A binder for this site on a PAS domain-containing protein from Nocardiaceae faces a mixed chemical problem. The surface combines oily and aromatic side chains, a strand edge with backbone groups free to pair, and charged residues that need compensation if water is displaced. The starting design is an 87-residue minibinder. Every structure and every effect on binding here is a computer model's judgement of the interface, not a measurement.

Target: MRSDRATTLHDGSGALAFYNSACSNLLGYDSGELALLGSSAVLHPADTEALADATARAYAALDGSADARLRLVHKDGGAVEVDLELSRVQVGDRRYLLVESTPVAPAA

Starting binder: MEILSVEEVINLLEFLIKKFKVEYLDVDVNDDDDIVRFIITMKNEDDPTNNWYLLVEIEKEDLELLKELIKKLAKKKGKRVRIRNLD

The two are predicted to dock like this:
Amino acid sequence: MRSDRATTLHDGSGALAFYNSACSNLLGYDSGELALLGSSAVLHPADTEALADATARAYAALDGSADARLRLVHKDGGAVEVDLELSRVQVGDRRYLLVESTPVAPAA
Amino acid sequence: MEILSVEEVINLLEFLIKKFKVEYLDVDVNDDDDIVRFIITMKNEDDPTNNWYLLVEIEKEDLELLKELIKKLAKKKGKRVRIRNLD
């Protein structure tokens, strides 16, 4: 069974370095549009601390992973609740944070 | 965004190609004053709705070397590549 989850990779500064079309679909952006906007505009401002905490937990964990539930902002302004799975990833001498997002299903 | 060396970009590309089974690279180069931005769209030809986008920035002096190394990497991996300069 194949599932293409909304996937991003963030560099050491937190900037978006990589993403897939599932991210665009989740947040209502056109294909490639997120590449022009960058990553910081899509986190709900009330959840800045929650993301920072999850990031710190991923870096501290022995297996390099953590999870969180928080909100992203759709292009139309609405909140999109997601479950995040965060993993730290080493590529050469650079450390990245891999983030996979699954929408939390609203009631029927 | 962190500015990468050519080696770091190639390392990242190799990692992503392997992890996500990329079949095709479409490279758009946006050449600004001091910093060159690459947008690398990695495509599976059997699923045109499922693209992956790699965003990297390098020093302008590394531009032509990185283009050559991307072509060499694609040839080594048996992947097709197209590189376009956006003016």

Each variant makes swaps in the current lead, initially the starting binder, and is compared with it.

Problem: Is L4W/M42I/N51S an upgrade?

Solution: No, a predicted downgrade. In the binder's N-terminal loop, Trp4 reaches beyond Leu4's partner, target Arg94, to Ala17 and Tyr96, but binder Met1 and Glu2 lose target Ala17 and Asp11. On the binder's second strand, Ile42 gives up methionine's contact with target Phe18; on the third, Ser51 keeps the backbone bonds to target Ser21. Either loss could matter.

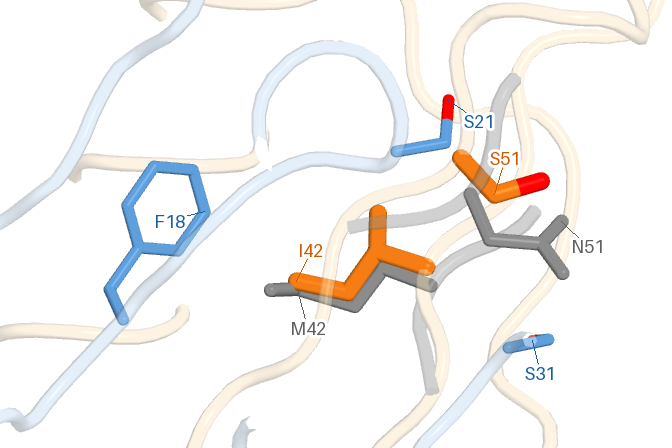
N51S and M42I near target Phe18, Ser21 and Ser31, with old side chains gray, new ones orange and target residues blue. Throughout, dashed lines are the polar contacts of just the one model drawn; the description keeps to bonds found in a majority of the models.

Problem: Predict the outcome of L4G on complex formation.

Solution: Complex formation is predicted to be disfavoured. Glycine has no side chain to rest against target Arg94, and binder Met1 and Glu2 again slip from target Ala17 and Asp11. Leucine probably has a suitable size for seating this loop.

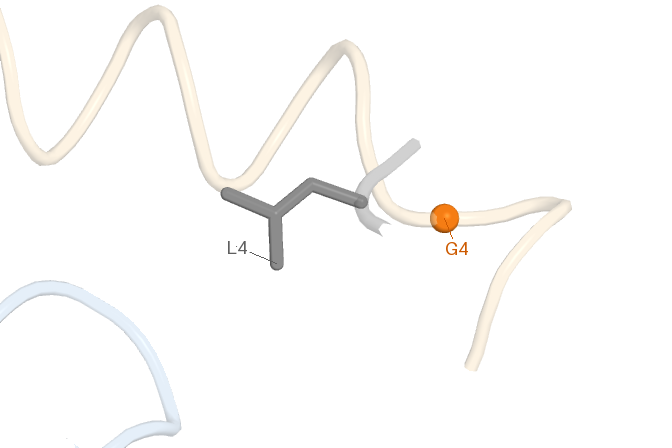
L4G, with the old binder laid onto the new pose and no target residue near enough to draw.

Problem: Is E8D/L65E something I'd regret ordering, binding-wise?

Solution: Not really; predicted binding is unchanged. In the binder's first helix, Asp8 is shorter than glutamate but still forms the salt bridge with target Arg94. Position 65, in the second helix, stays clear of the target with either side chain.

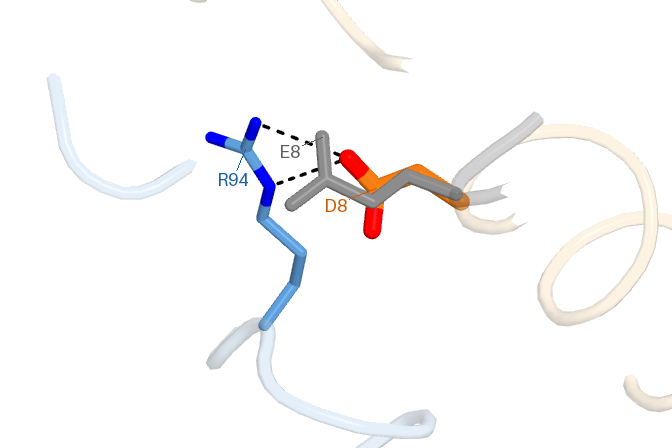
E8D beside target Arg94.

Problem: Does N51T do anything to binding at all?

Solution: Not really, it is computed to be neutral. Binder position 51 hydrogen-bonds to target Ser21 through its backbone, which threonine offers just as asparagine does.

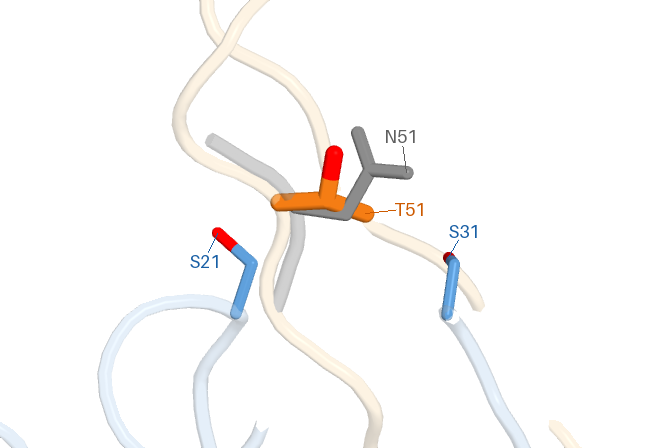
N51T near target Ser21 and Ser31.

Problem: Suppose Y53K were present, in the third strand. Would this become a poorer binder?

Solution: No, it is modelled as about as good as before. Lys53 loses tyrosine's hydrogen bond to target Ser31 and its contact with Gly32, but lies along Tyr19 and Ser31 and preserves the backbone pairing with Tyr19. The ring appears dispensable.

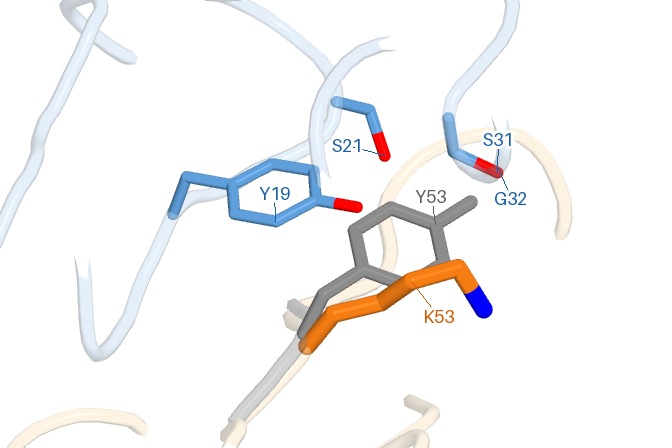
Y53K among target Tyr19, Ser21, Ser31 and Gly32.

Problem: Is L12Q/T49N/Y53Q an upgrade?

Solution: No, a large predicted downgrade, and the model cannot place the binder reliably. Previously, binder Leu12 in the first helix nestled against target Val91 and Tyr96, loop residue Thr49 bonded through its backbone to target Ser21, and Tyr53 paired with target Tyr19. A polar amide in Leu12's oily setting is a plausible culprit, though no swap is isolated.

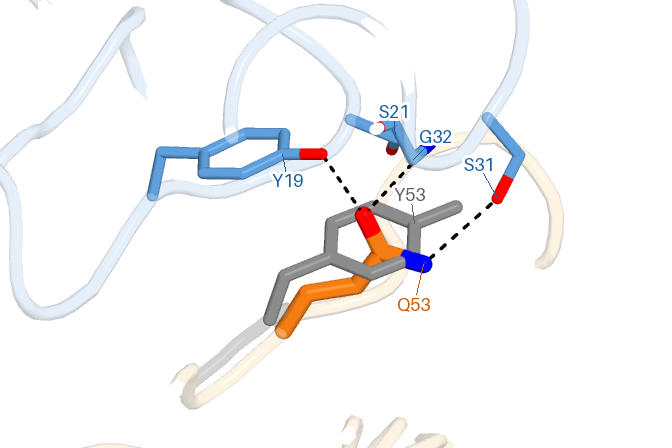
Y53Q with target Tyr19, Ser21, Ser31 and Gly32.

Problem: What is the outcome of W52Y, in the third strand, for complex formation?

Solution: Complex formation is predicted to be favoured, and this variant becomes the current lead. Binder Trp52 lay against target Thr7, Phe18 and Asn20. Tyr52 gives up Thr7, keeps the others and adds a hydrogen bond to target Asp4. Tyrosine seems to suit this boundary, offering a ring to the hydrophobic side and a hydroxyl to the acid.

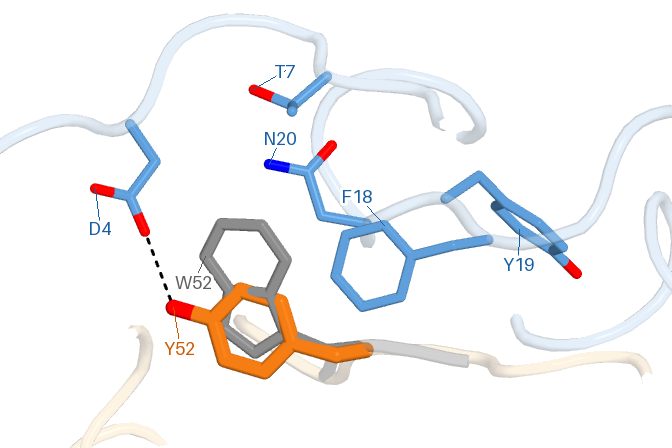
W52Y amid target Asp4, Thr7, Phe18, Tyr19 and Asn20.

Problem: Would I regret ordering N50I?

Solution: Not really; binding is expected to stay the same. In the loop before the binder's third strand, Asn50's hydrogen bond to target Asp4 becomes a simple contact from isoleucine. That bond may be worth little where water can replace it.

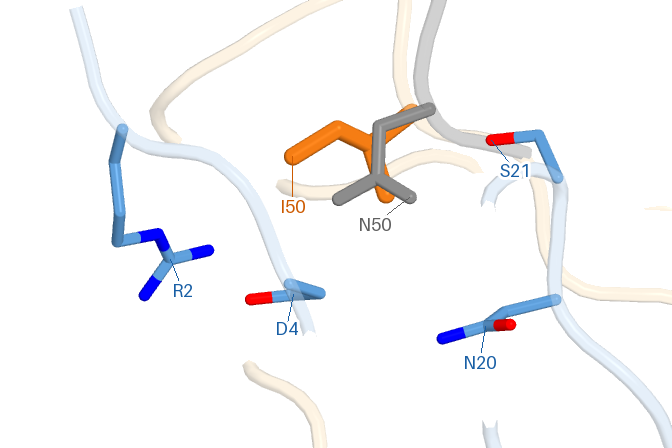
N50I near target Arg2, Asp4, Asn20 and Ser21.

Problem: Does E2S/Y52Q/Y53S do anything to binding?

Solution: Yes, it greatly weakens predicted binding. Binder Ser2 hydrogen-bonds to target Asp11 but lacks glutamate's salt bridge with Arg94 and its hold on Gly12. Gln52 still meets target Phe18 and Asn20 but loses the bond to Asp4, while Ser53 keeps Tyr19 and loses Ser31. These losses may add up, and their shares cannot be separated.

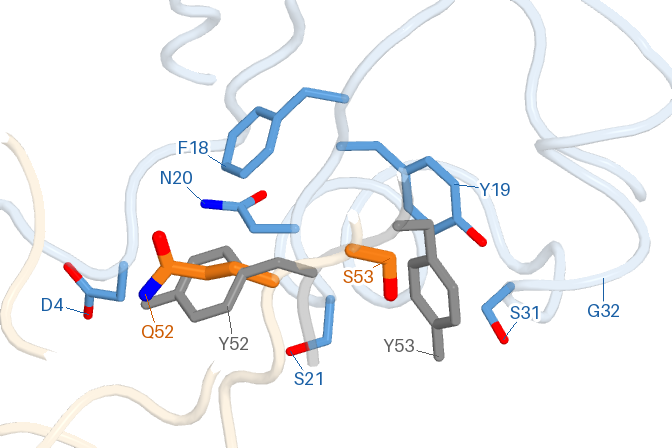
Y53S and Y52Q near target Asp4, Phe18, Tyr19, Asn20 and Ser31.

Problem: Suppose K19R/N50I/K72E were present. Would the binder be poorer?

Solution: No, about as good, by prediction. Arg19 in the binder's first helix gains a salt bridge with target Glu100, Ile50 again trades a hydrogen bond for simple contact with target Asp4, and position 72 in the second helix stays off the interface. An exposed salt bridge may barely repay the water it displaces.

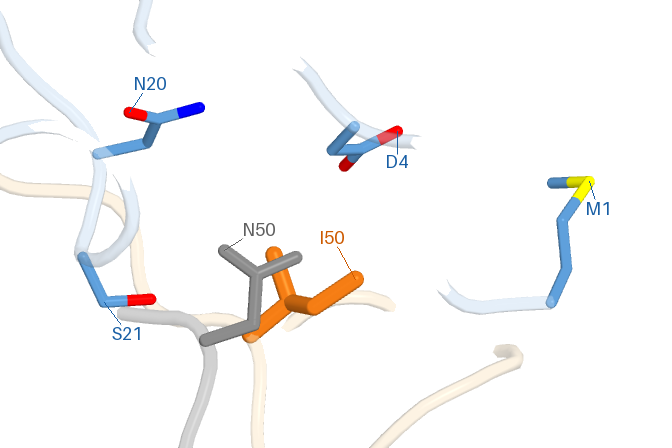
N50I near target Met1, Asp4, Asn20 and Ser21.

Problem: Is E2D/Y53D/L54F an upgrade?

Solution: No, it is computed to be a downgrade. Binder Asp2 keeps the salt bridge with target Arg94 but loses Gly12, and neighbouring Ile3 loses its backbone bond to that arginine. Asp53 hydrogen-bonds to target Tyr19 instead of Ser31. In the third strand, Phe54 only grazes target Ala17 and Phe18, whereas leucine sat against Phe18. No single swap can be blamed.

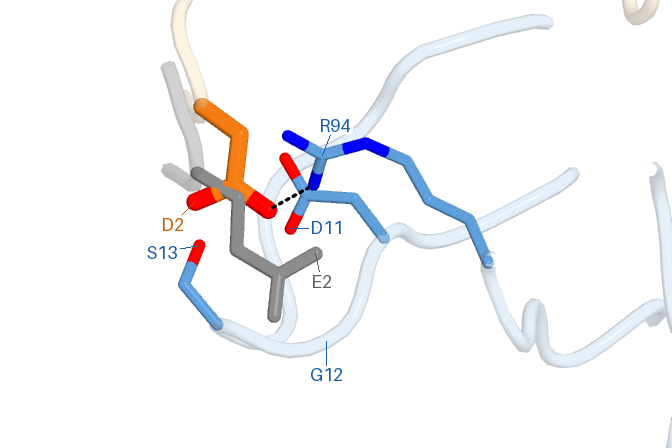
E2D near target Asp11, Gly12, Ser13 and Arg94.

Problem: Predict how E2D/L54K affects complex formation.

Solution: It is predicted to be strongly disfavoured. Binder Asp2 again keeps target Arg94 and loses Gly12. Lys54 abandons target Phe18 and hydrogen-bonds to the backbone of Ala17, while binder Leu55 loses its own backbone pairing with Ala17. A charge introduced beside the hydrophobic patch plausibly disrupts this end of the strand pairing.

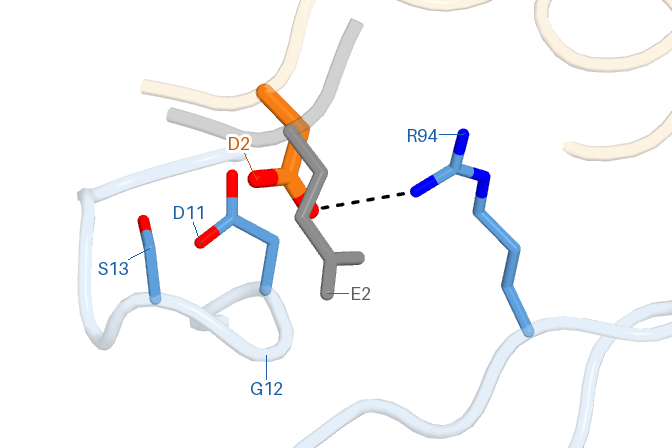
E2D with target Asp11, Gly12, Ser13 and Arg94.

Problem: Is I39V, in the second strand, an order I'd regret?

Solution: Not really; modelled binding is unchanged. Binder Ile39 only brushed target Ala35, so the smaller valine probably sacrifices little by falling out of reach.

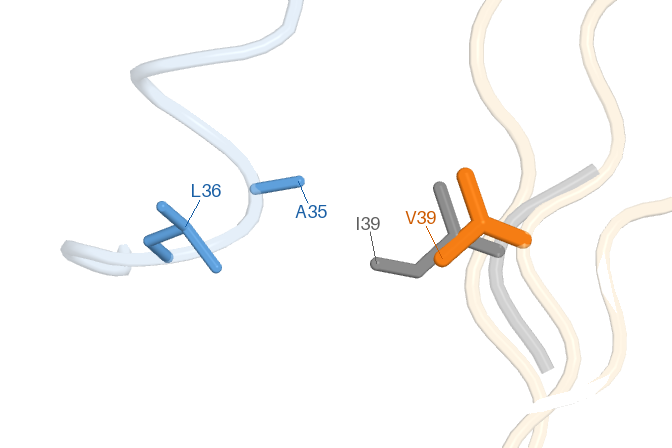
I39V near target Ala35 and Leu36.

Problem: Does N11S, in the first helix, affect binding at all?

Solution: Not really, the prediction is neutral. Asparagine and serine at binder position 11 both merely skim target Val91, consistent with a place on the rim.

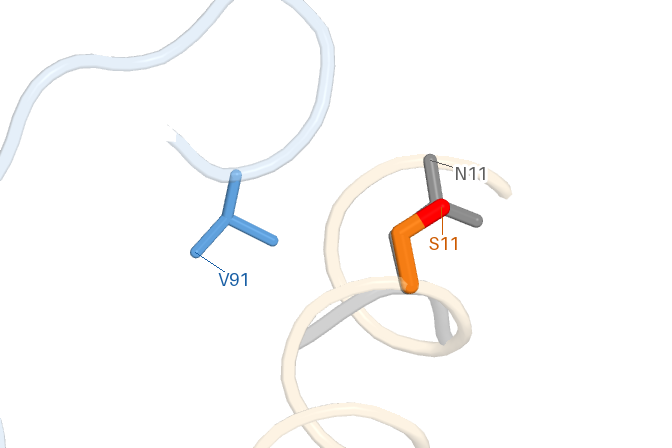
N11S beside target Val91.

Problem: Suppose the N-terminal loop carried I3M. Would this be a poorer binder?

Solution: No, it is expected to do about as well. Binder position 3 bonds to target Arg94 through its backbone, and methionine preserves that bond.

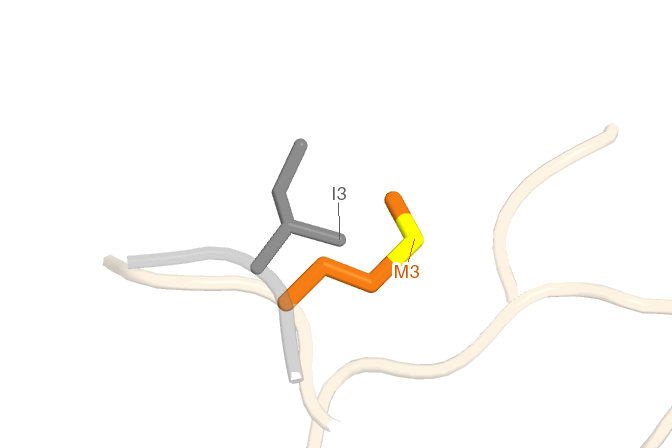
I3M, with no target residue near enough to draw.

Problem: Is L54Y/L55I an upgrade?

Solution: No, more of a sidegrade in the model. Binder Tyr54, like phenylalanine earlier, makes only glancing contact with target Ala17 and Phe18. Ile55 keeps leucine's contacts with target Leu16, Ala17 and Ala35, adds Tyr19 and retains the backbone pairing with Ala17. A ring at 54 is thus tolerable, at least alongside Ile55.

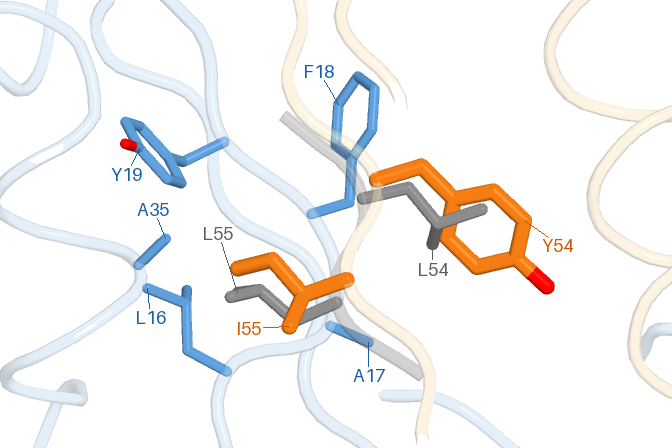
L55I and L54Y along target Leu16, Ala17, Phe18, Tyr19 and Ala35.

Problem: What does F15W/I39H/Y53D mean for complex formation?

Solution: Complex formation is predicted to be favoured, making this the current lead. In the binder's first helix, Trp15 keeps phenylalanine's contacts with target Val89 and Val91 and extends to Leu9. His39 lightly touches target Tyr19 and Ser31 as well as Ala35. Asp53 retains the pairing with target Tyr19 and the hydrogen bond to Ser31. Wider hydrophobic coverage by tryptophan is a reasonable explanation, but these swaps share the credit.

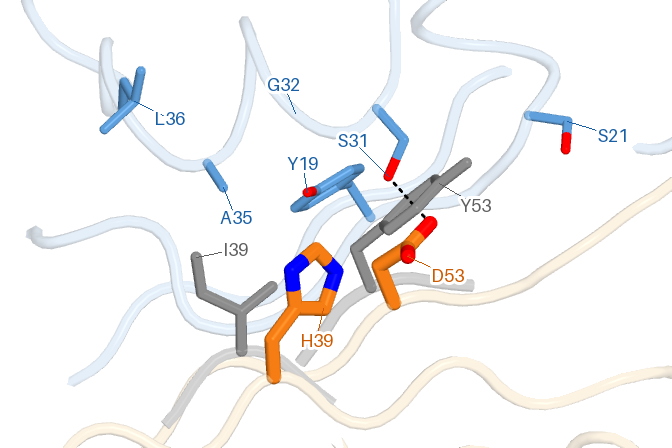
Y53D and I39H near target Tyr19, Ser31, Gly32 and Ala35.

Problem: Would I regret ordering E2D alone?

Solution: Not really; computed binding is unchanged. Binder Asp2 keeps the salt bridge with target Arg94 and the hydrogen bonds to Asp11 and Gly12, though it no longer lies snugly against Gly12. This suggests that the earlier setbacks containing E2D owed more to the accompanying swaps, although the current lead has since changed.

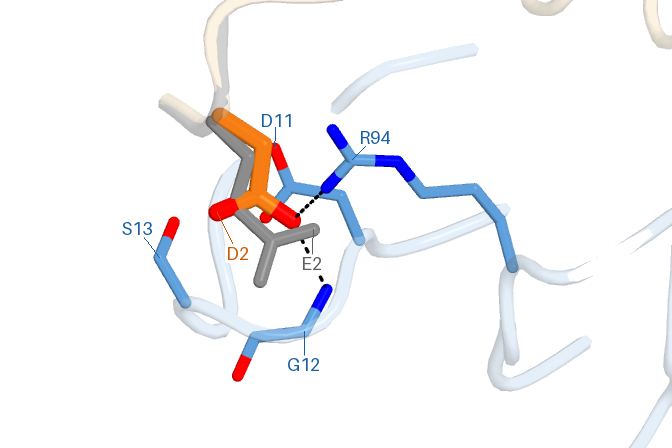
E2D beside target Asp11, Gly12, Ser13 and Arg94.

Problem: Suppose F20Y/N51T were present. Would the binder be poorer?

Solution: No, it is predicted to be better, and it becomes the current lead. Tyr20 in the binder's first helix rests against target Phe18 as phenylalanine did, Thr51 keeps the backbone bonds to target Ser21, and binder Met42 loses contact with Phe18. N51T alone was neutral in an earlier background, which hints at Tyr20, but the contacts do not explain the gain.

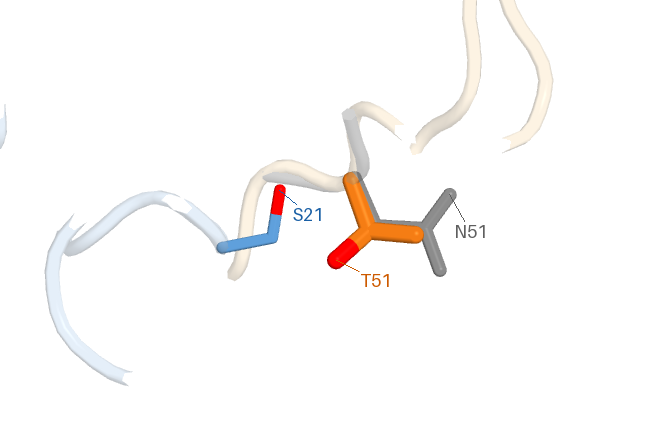
N51T beside target Ser21.

That variant is the best overall. It carries F15W/F20Y/I39H/N51T/W52Y/Y53D, has a confidently modelled interface and is predicted to bind far better than the start.

Final binder: MEILSVEEVINLLEWLIKKYKVEYLDVDVNDDDDIVRFHITMKNEDDPTNTYDLLVEIEKEDLELLKELIKKLAKKKGKRVRIRNLD

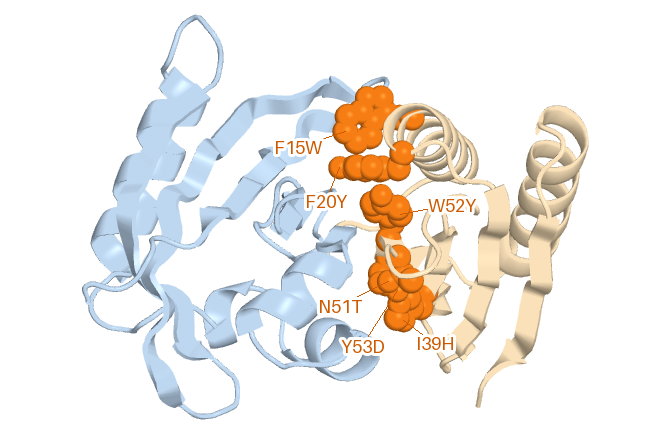
The final complex, target pale blue and binder pale orange, with side chains that differ from the start as orange spheres.

For this target, the predictions favour a binder strand whose backbone at positions 51, 53 and 55 pairs with target Ser21, Tyr19 and Ala17. Side chains at 51 and 53 have some freedom, while 55 accepts leucine or isoleucine. Position 52 does best with tyrosine, which spans target Phe18 and Asp4.

Beside that strand, the favoured design covers the target's oily patch: binder Leu12 against Val91 and Tyr96, Trp15 against Leu9, Val89 and Val91, and Leu16 and Tyr20 against Phe18. Around target Arg94, it keeps leucine at binder position 4 and acids, long or short, at 2 and 8.

The predictions argue against glycine at binder position 4. Less certainly, because these swaps came in company, they also argue against tryptophan at 4, a polar residue at 12, lysine at 54, and stripping the acid at 2 together with the rings at 52 and 53.